# Side-chain replacements in a minibinder against a formylmethanofuran dehydrogenase subunit E domain-containing protein

Target, from Gammaproteobacteria: MNLATENANISIADNGELVSINCSDALTYHTGNAWFGVAIAFRALEVAANAFKNANQTWDRNQLTIVSAHPGPGVKDTIEYITHCISNQRFQLTEECKSSNACNSNMRFAWWISNDTHTAFINLRHNFIPTLFNELLDRLGTIDEKNSDQQDFKKLKQDLANNILQQPLPENFRCDLYRGSIKPEQLLTENLD

Starting minibinder, 63 residues: MPRYPLAFLSPERREEEGLRALEEAEREGRGEEFVAQVRRWDLIYDADILEVLEVLEERLRRR

Predicted structure:
């Protein structure tokens, strides 16, 4: 899968030491085929990085806690690679991710990312996801599946992944930065590794 | 039904949790439904879990 990753970069501190990461690094870290989830999550974390830095707030692995509404393995691996939140037990999926409804048009692309003082709520804008994507989510793997649905879904994910990597972040993401932090001791942490 | 889609788990955890979840589903008479749902998760999340799915389908045939 060839994705246009050259403009997707994040700088993050690790106890004060800057680490620079390109989306291609996250794709390499992910050993599966969930490159769409990698691309979306990478750009969402880029939005968070920009929000914290623009507000002069700390963007450092040593303070981060993340709640994700998206259960995909590409999202998981991207969050871990960039932030270490999963291996450090600073990560939780929402309850709605833990049901079969995560596999239909109720799927969400939303994240809450906290440092010690602030939270960035990041949400993929509704208009980025075309109606066909949601129709395919509701049909794939059901009796209503059509002959071309699997190939159409794969093609659509490819197109959307390149769009999210190439288009300006504010066109595709909403971000609300507010005071208050999710604390890691408040999480219901499950072994996800 | 599993709490997490198997695709979200690490590769080394998927087979173990899949077999455990299938056994629970089989006790409820929902073994075939569970395996169909795992296939649906694979299609949606690109998890590349066909090897695990084959293990689950073989287990279902023996029960």
């Amino acid at each position: 899968m060839n994705l246009a990753t050259e403009n997707a970069n994040i700088s993050i501190a690790d106890n004060g030491e800057l680490v620079s990461i390109n989306c291609s690094d996250a794709l390499t870290y992910h050993t599966g085929n969930a490159w769409f989830g990698v691309a979306i999550a990478f750009r969402a974390l880029e939005v968070a990085a920009n929000a914290f830095k623009n507000a002069n707030q700390t963007w450092d692995r040593n303070q981060l806690t993340i709640v994700s509404a998206h259960p995909g393995p590409g999202v998981k691996d991207t969050i871990e690679y960039i932030t270490h939140c999963i291996s450090n037990q600073r990560f939780q999926l929402t309850e709605e991710c833990k049901s079969s409804n995560a596999c239909n048009s109720n799927m969400r692309f939303a994240w809450w990312i906290s440092n010690d003082t602030h939270t960035a709520f990041i949400n993929l804008r509704h208009n980025f996801i075309p109606t066909l994507f949601n129709e395919l989510l509701d049909r794939l793997g059901t009796i209503d599946e059509k002959n071309s649905d699997q190939q159409d879904f794969k093609k659509l994910k490819q197109d959307l992944a390149n769009n999210i990597l190439q288009q300006p972040l504010p066109e595709n993401f909403r971000c609300d930065l507010y005071r208050g932090s999710i604390k890691p001791e408040q999480l219901l942490t499950e072994n996800l590794d | 039904m599993p709490r997490y889609p198997l695709a979200f788990l690490s590769p080394e955890r998927r087979e173990e949790e899949g077999l455990r979840a299938l056994e629970e589903a089989e006790r409820e008479g929902r073994g075939e439904e569970f395996v169909a749902q795992v296939r649906r998760w694979d299609l949606i999340y690109d998890a590349d879990i066909l090897e695990v799915l084959e293990v689950l389908e073989e287990r279902l045939r023996r029960r």

The site spanned neighbouring patches. Tyr4 and Phe8, in the binder's N-terminal loop, lay against target Leu93 and Leu192. The binder's second helix placed Arg40, Trp41, Ile44 and Tyr45 around target Cys103, and binder Asp46 formed a salt bridge with target Lys157. All structures and binding outcomes here were computed rather than measured.

## Tryptophan in place of Arg40

Tryptophan in place of Arg40 made predicted binding weaker than for the starting design. The arginine had hydrogen-bonded to the target backbone at Cys103, Leu137 and Leu140, a network that an indole probably could not reproduce. The mutant could not be placed reliably on the target.

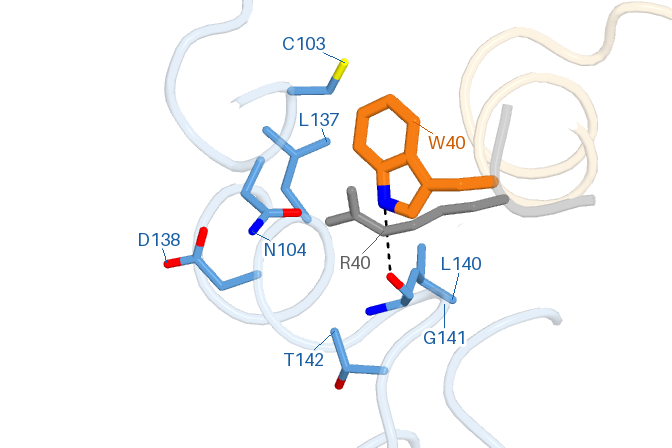
Arg40 (old side chain, gray) and tryptophan (new, orange) near target Cys103, Leu137 and Leu140 (blue). These views use one predicted model apiece and draw its polar contacts as dashes; the text counts only contacts that most of the models share.

## Tyrosine in place of Trp41

With tyrosine in place of Trp41, predicted binding was much stronger. Tryptophan had rested against target Cys103. Tyrosine kept that contact, reached target Pro71 and Pro73, and hydrogen-bonded to the Pro71 backbone. Its hydroxyl apparently supplied a polar anchor while its ring preserved packing. This mutant became the current lead.

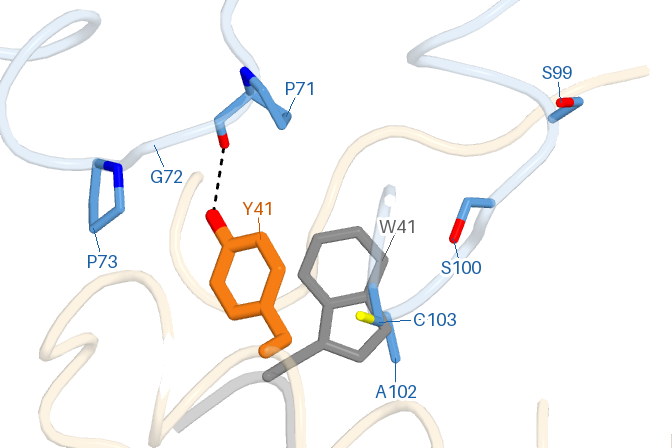
Tyrosine in place of Trp41, near target Pro71, Pro73 and Cys103.

## Leucine, serine and threonine in place of Arg3, Arg13 and Arg40

Leucine in place of Arg3, serine in place of Arg13 and threonine in place of Arg40 together weakened predicted binding. The binder shifted, and its Leu3 met target Pro71. In the first helix, position 13 lost salt bridges to target Glu190 and Asp193, while Thr40 only grazed target Leu140 and Gly141. Either loss could have contributed.

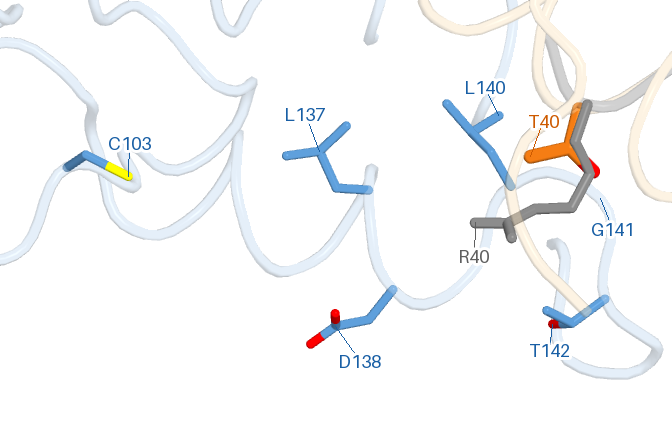
Threonine in place of Arg40, near target Leu140 and Gly141.

## Aspartate in place of Leu43

Predicted binding was weaker with aspartate in place of Leu43. Packing against target Gln150 gave way to a hydrogen bond with the same residue, which may not have repaid the cost of taking water away from a charged group.

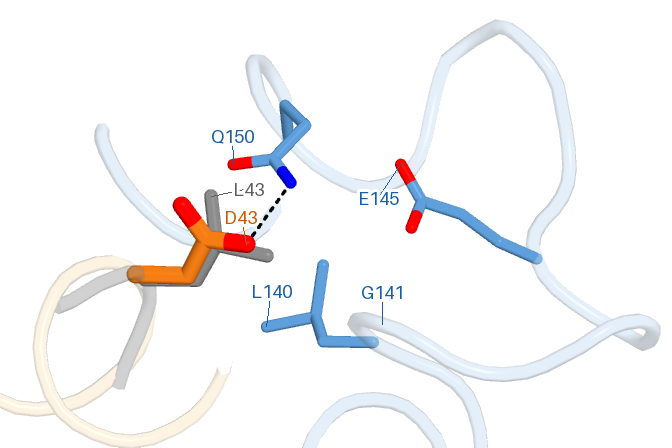
Aspartate in place of Leu43, near target Glu145 and Gln150.

## Methionine in place of Arg39, tyrosines in place of Arg40 and Ile44

A mutant with methionine in place of Arg39 and tyrosines in place of Arg40 and Ile44 had much weaker predicted binding. In a shifted pose, Met39 touched target Gly141. Tyr40 hydrogen-bonded to target Asp138 instead of the Leu140 backbone, and position 44 lost its backbone bond to target Lys157. The individual effects could not be separated.

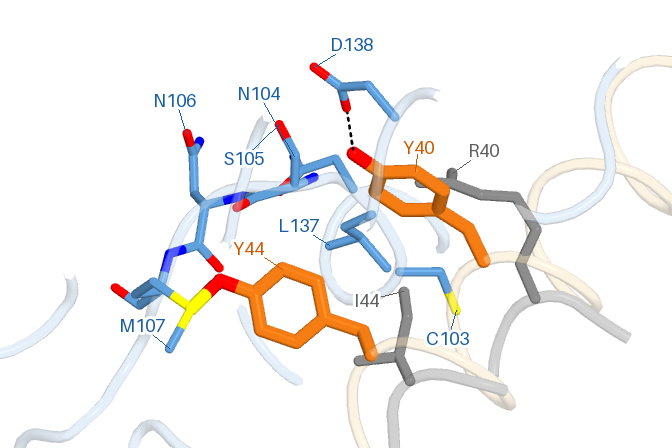
Tyrosines in place of Arg40 and Ile44, near target Asn104, Leu137 and Asp138.

## Tryptophan in place of Phe8

Tryptophan in place of Phe8 left predicted binding essentially unchanged. The larger ring still lay against target Pro71, Lys76, Phe91 and Leu93. A new hydrogen bond to the Pro71 backbone perhaps offset lost contacts, including those with target Pro73 and Leu192. The current lead kept phenylalanine.

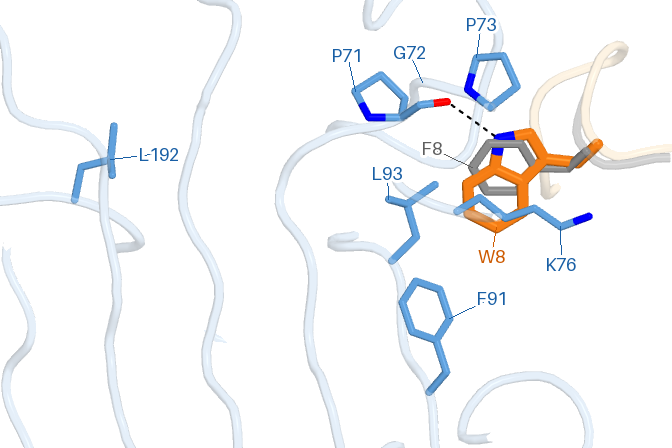
Tryptophan in place of Phe8, near target Pro71, Phe91 and Leu93.

## Glutamate in place of Leu6

Glutamate in place of Leu6 weakened predicted binding sharply. This loop leucine had made no lasting target contact. Glutamate met target Leu93 as the binder moved, while binder Tyr4 and Pro5 lost their hold on it. A charge beside this hydrophobic patch plausibly disturbed the loop's seating.

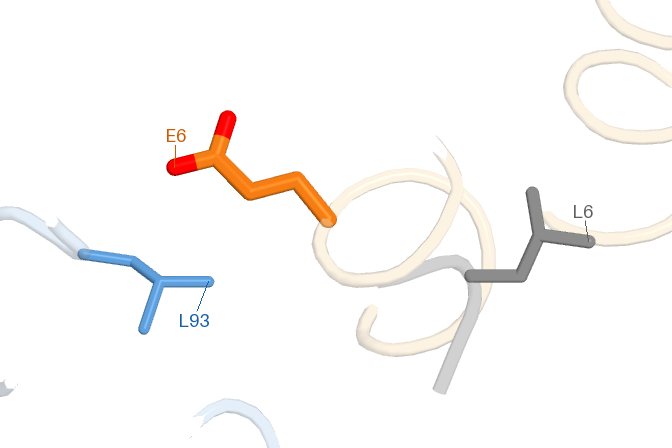
Glutamate in place of Leu6 near target Leu93, with the old binder overlaid on the new pose.

## Leucine in place of Pro5

Predicted binding became much weaker with leucine in place of Pro5. Proline had leaned on target Leu93, whereas leucine found no consistent partner. The pose changed, and binder Phe8 lost its backbone bond to target Lys76. Proline's rigidity may have held the loop in shape.

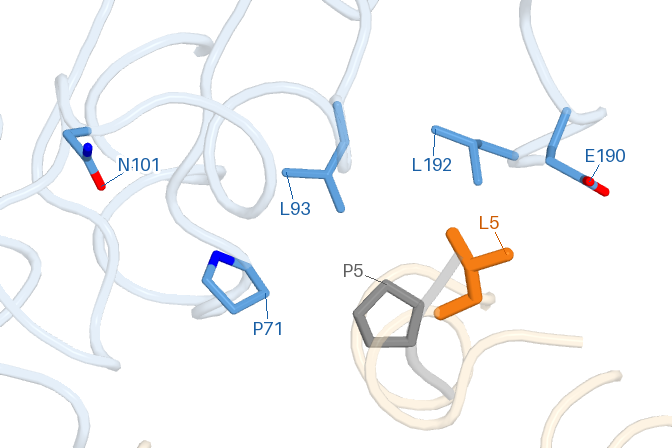
Leucine in place of Pro5, with target Pro71 and Leu93.

## Serine, glutamine and aspartate in place of Pro2, Ala36 and Glu51

Serine in place of Pro2, glutamine in place of Ala36 and aspartate in place of Glu51 together strengthened predicted binding. Position 2 traded packing against target Lys98 for a hydrogen bond to target Glu190. In the second helix, Gln36 bonded to the backbone of target Gly141, which alanine had not reached. Position 51, in the third helix, stayed off the interface. The new bonds may have helped, though no replacement was tested alone. All three were carried forward in the current lead.

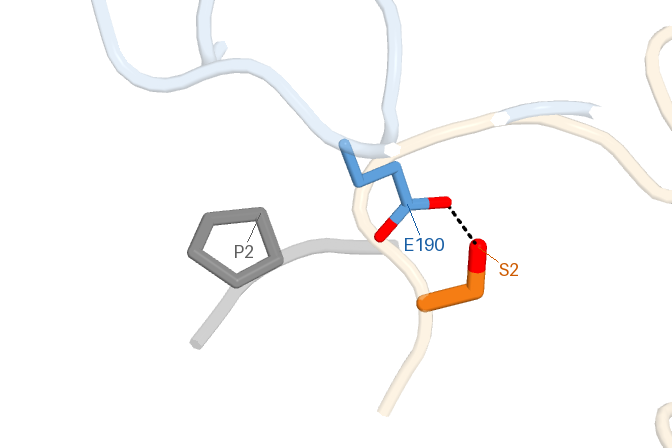
Serine in place of Pro2 near target Glu190, with the old binder overlaid on the new pose.

## Tyrosine in place of Ile44

Tyrosine in place of Ile44 gave weaker predicted binding than the current lead. Isoleucine had fitted against target Cys103, Leu137 and Leu140. Tyrosine kept Leu137 but extended toward target Phe109 and Phe133. The binder shifted and its Tyr4 left target Phe91, suggesting that extra bulk here had a cost elsewhere.

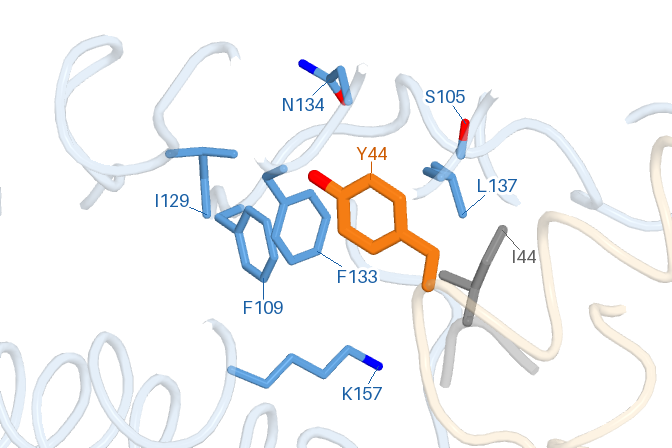
Tyrosine in place of Ile44, near target Phe109, Phe133 and Leu137.

## Tryptophan, serine and phenylalanine in place of Tyr4, Gln36 and Ile44

With tryptophan in place of Tyr4, serine in place of Gln36 and phenylalanine in place of Ile44, predicted binding was weaker. Positions 4 and 36 lost their hydrogen bonds to the target backbone at Phe91 and Gly141, respectively. Phe44 reached target Phe109 and Phe133, and the pose moved. Any of these changes could have mattered.

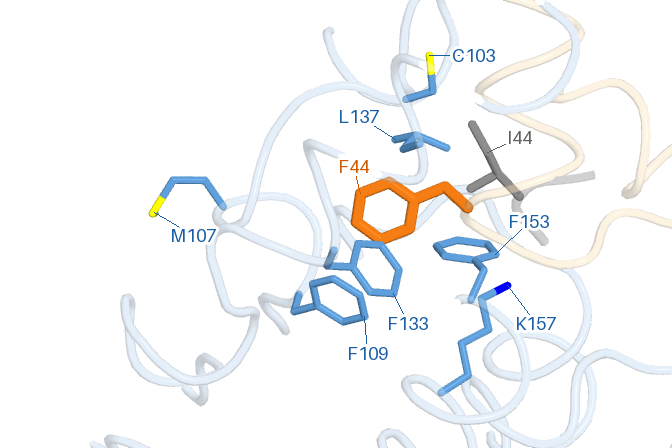
Phenylalanine in place of Ile44, near target Phe109, Phe133 and Leu137.

## Glutamine in place of Ala7

Glutamine in place of Ala7 made predicted binding much weaker. Both residues touched target Pro73, so the local contacts did not explain the drop. Elsewhere in the loop, binder Ser2 lost its bond to target Glu190.

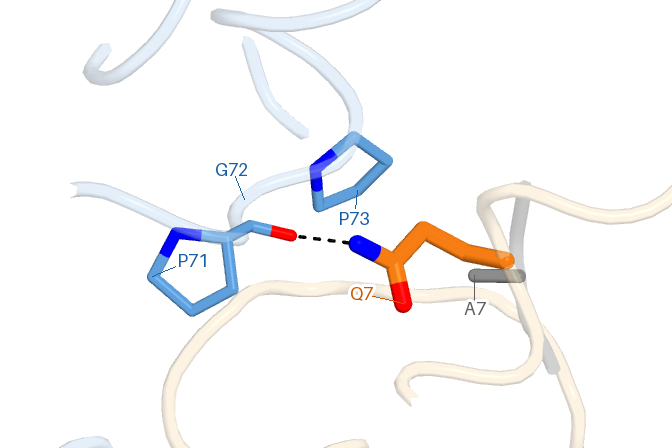
Glutamine in place of Ala7, near target Pro73.

## Histidine in place of Phe8

Much weaker predicted binding followed from histidine in place of Phe8. Histidine retained target Lys76 and Leu93 but lost Pro71, Gly72, Pro73, Phe91 and Leu192. Since tryptophan had been tolerated, this pocket seemed to need a large hydrophobic ring, with histidine too small or too polar.

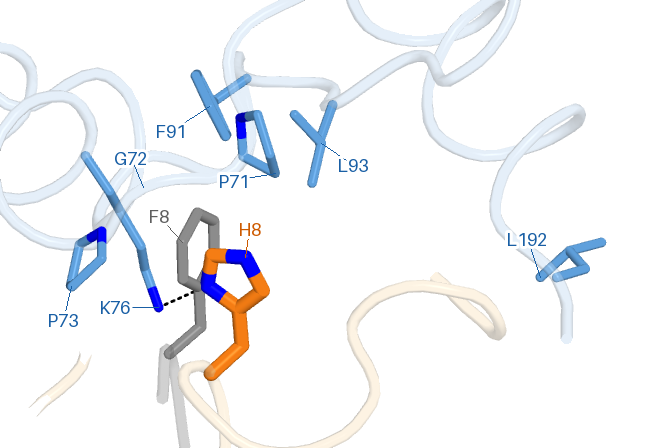
Histidine in place of Phe8, near target Lys76, Phe91 and Leu93.

## Tryptophan in place of Ile44

Predicted binding was far weaker with tryptophan in place of Ile44. The indole gave up target Leu140 and reached Phe109 and Phe133. The binder moved, losing the hydrogen bonds from its Ser2 and Tyr4 to target Glu190 and Phe91. Every mutant with an aromatic residue here had fared worse, consistent with a size limit.

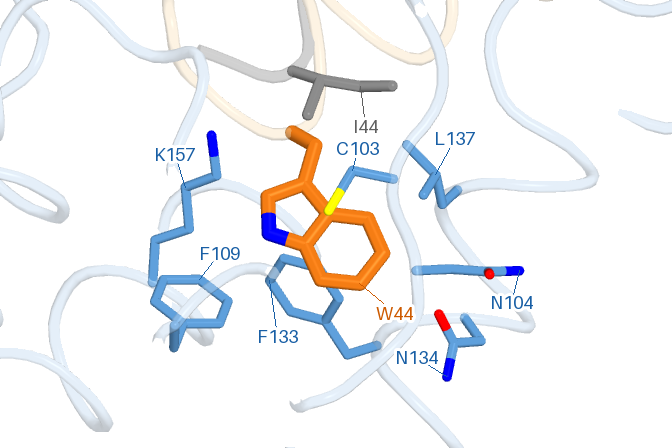
Tryptophan in place of Ile44, near target Phe109, Phe133 and Leu137.

## Proline in place of Leu43

Proline in place of Leu43 greatly weakened predicted binding. Leucine had lain against target Gln150, but the mutant's placement was too uncertain to assign contacts. Lacking a backbone amide hydrogen, proline may have distorted the second helix.

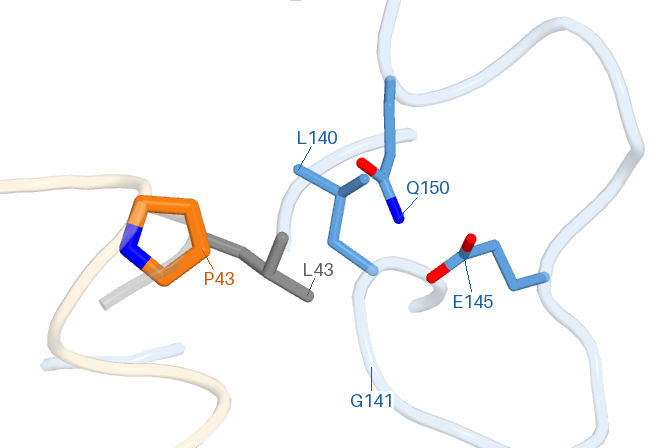
Proline in place of Leu43 near target Gln150, with the mutant overlaid on the earlier pose.

## Lysine in place of Ser10

The mutant with lysine in place of Ser10 showed weaker predicted binding. Serine had only brushed target Leu192 and Asp193, and lysine held no stable contact. Binder Tyr4 also lost target Phe91, so the effect may have been indirect, through the loop.

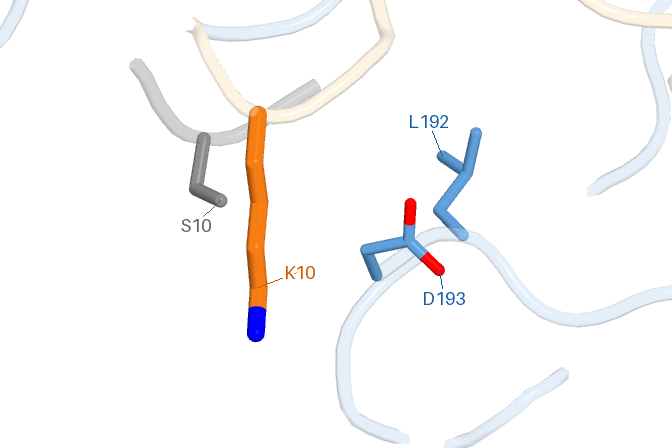
Lysine in place of Ser10, with target Leu192 and Asp193.

## Phenylalanine in place of Ser10

Phenylalanine in place of Ser10 left predicted binding much weaker. The ring met target Lys76 in a shifted pose, and binder Ser2 lost its bond to target Glu190. Together with the lysine result, this suggested that a small residue suited the end of the loop.

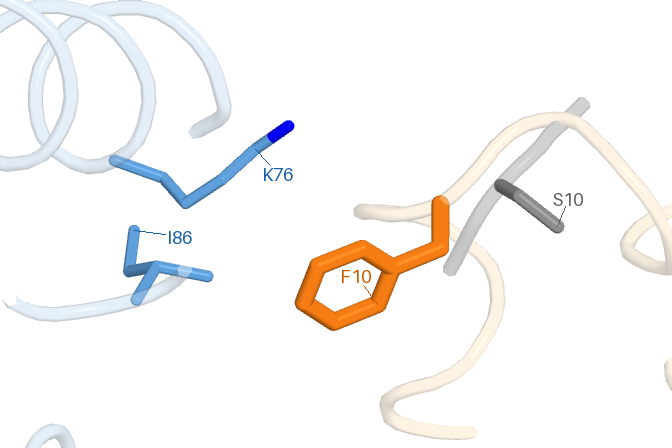
Phenylalanine in place of Ser10 near target Lys76 and Ile86, with the old binder overlaid on the new pose.

## The best design and what the predictions favored

The best design carried serine in place of Pro2, glutamine in place of Ala36, tyrosine in place of Trp41 and aspartate in place of Glu51. Its interface was modelled with confidence, and its predicted binding was much stronger than at the start.

Final sequence: MSRYPLAFLSPERREEEGLRALEEAEREGRGEEFVQQVRRYDLIYDADILDVLEVLEERLRRR

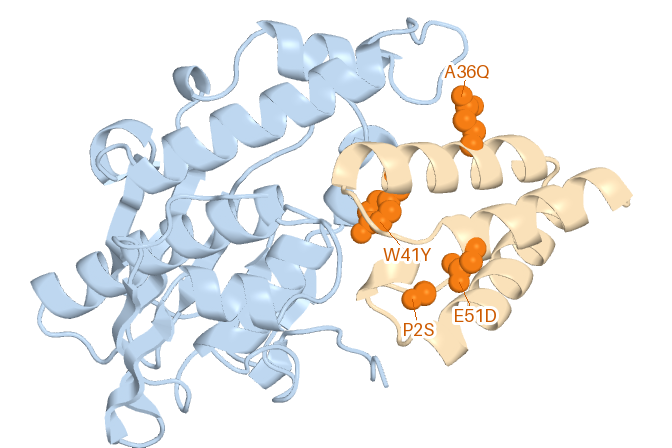
The final complex, with the target pale blue, the binder pale orange and side chains that differ from the start as orange spheres.

In the binder's loop, the predictions favored a large hydrophobic ring at position 8, which joined Tyr4 on target Phe91, Leu93 and Leu192. They also favored keeping Pro5, Leu6 and the small Ala7 and Ser10, even where direct contact was slight.

In the second helix, tyrosine at 41, combining packing with a bond to the target backbone, gave the only gain traceable to a single replacement. The predictions preferred arginine at 40 to donate hydrogen bonds, leucine at 43 and a compact aliphatic residue at 44. Binder Tyr45 and Asp46 also carried the interface but were never varied, and the polar Ser2 and Gln36 were favored only as a group with Asp51.

The predictions argued against losing Arg40, aromatic bulk at 44, aspartate or proline at 43, histidine at 8, a negative charge at 6, and larger side chains at 5, 7 or 10.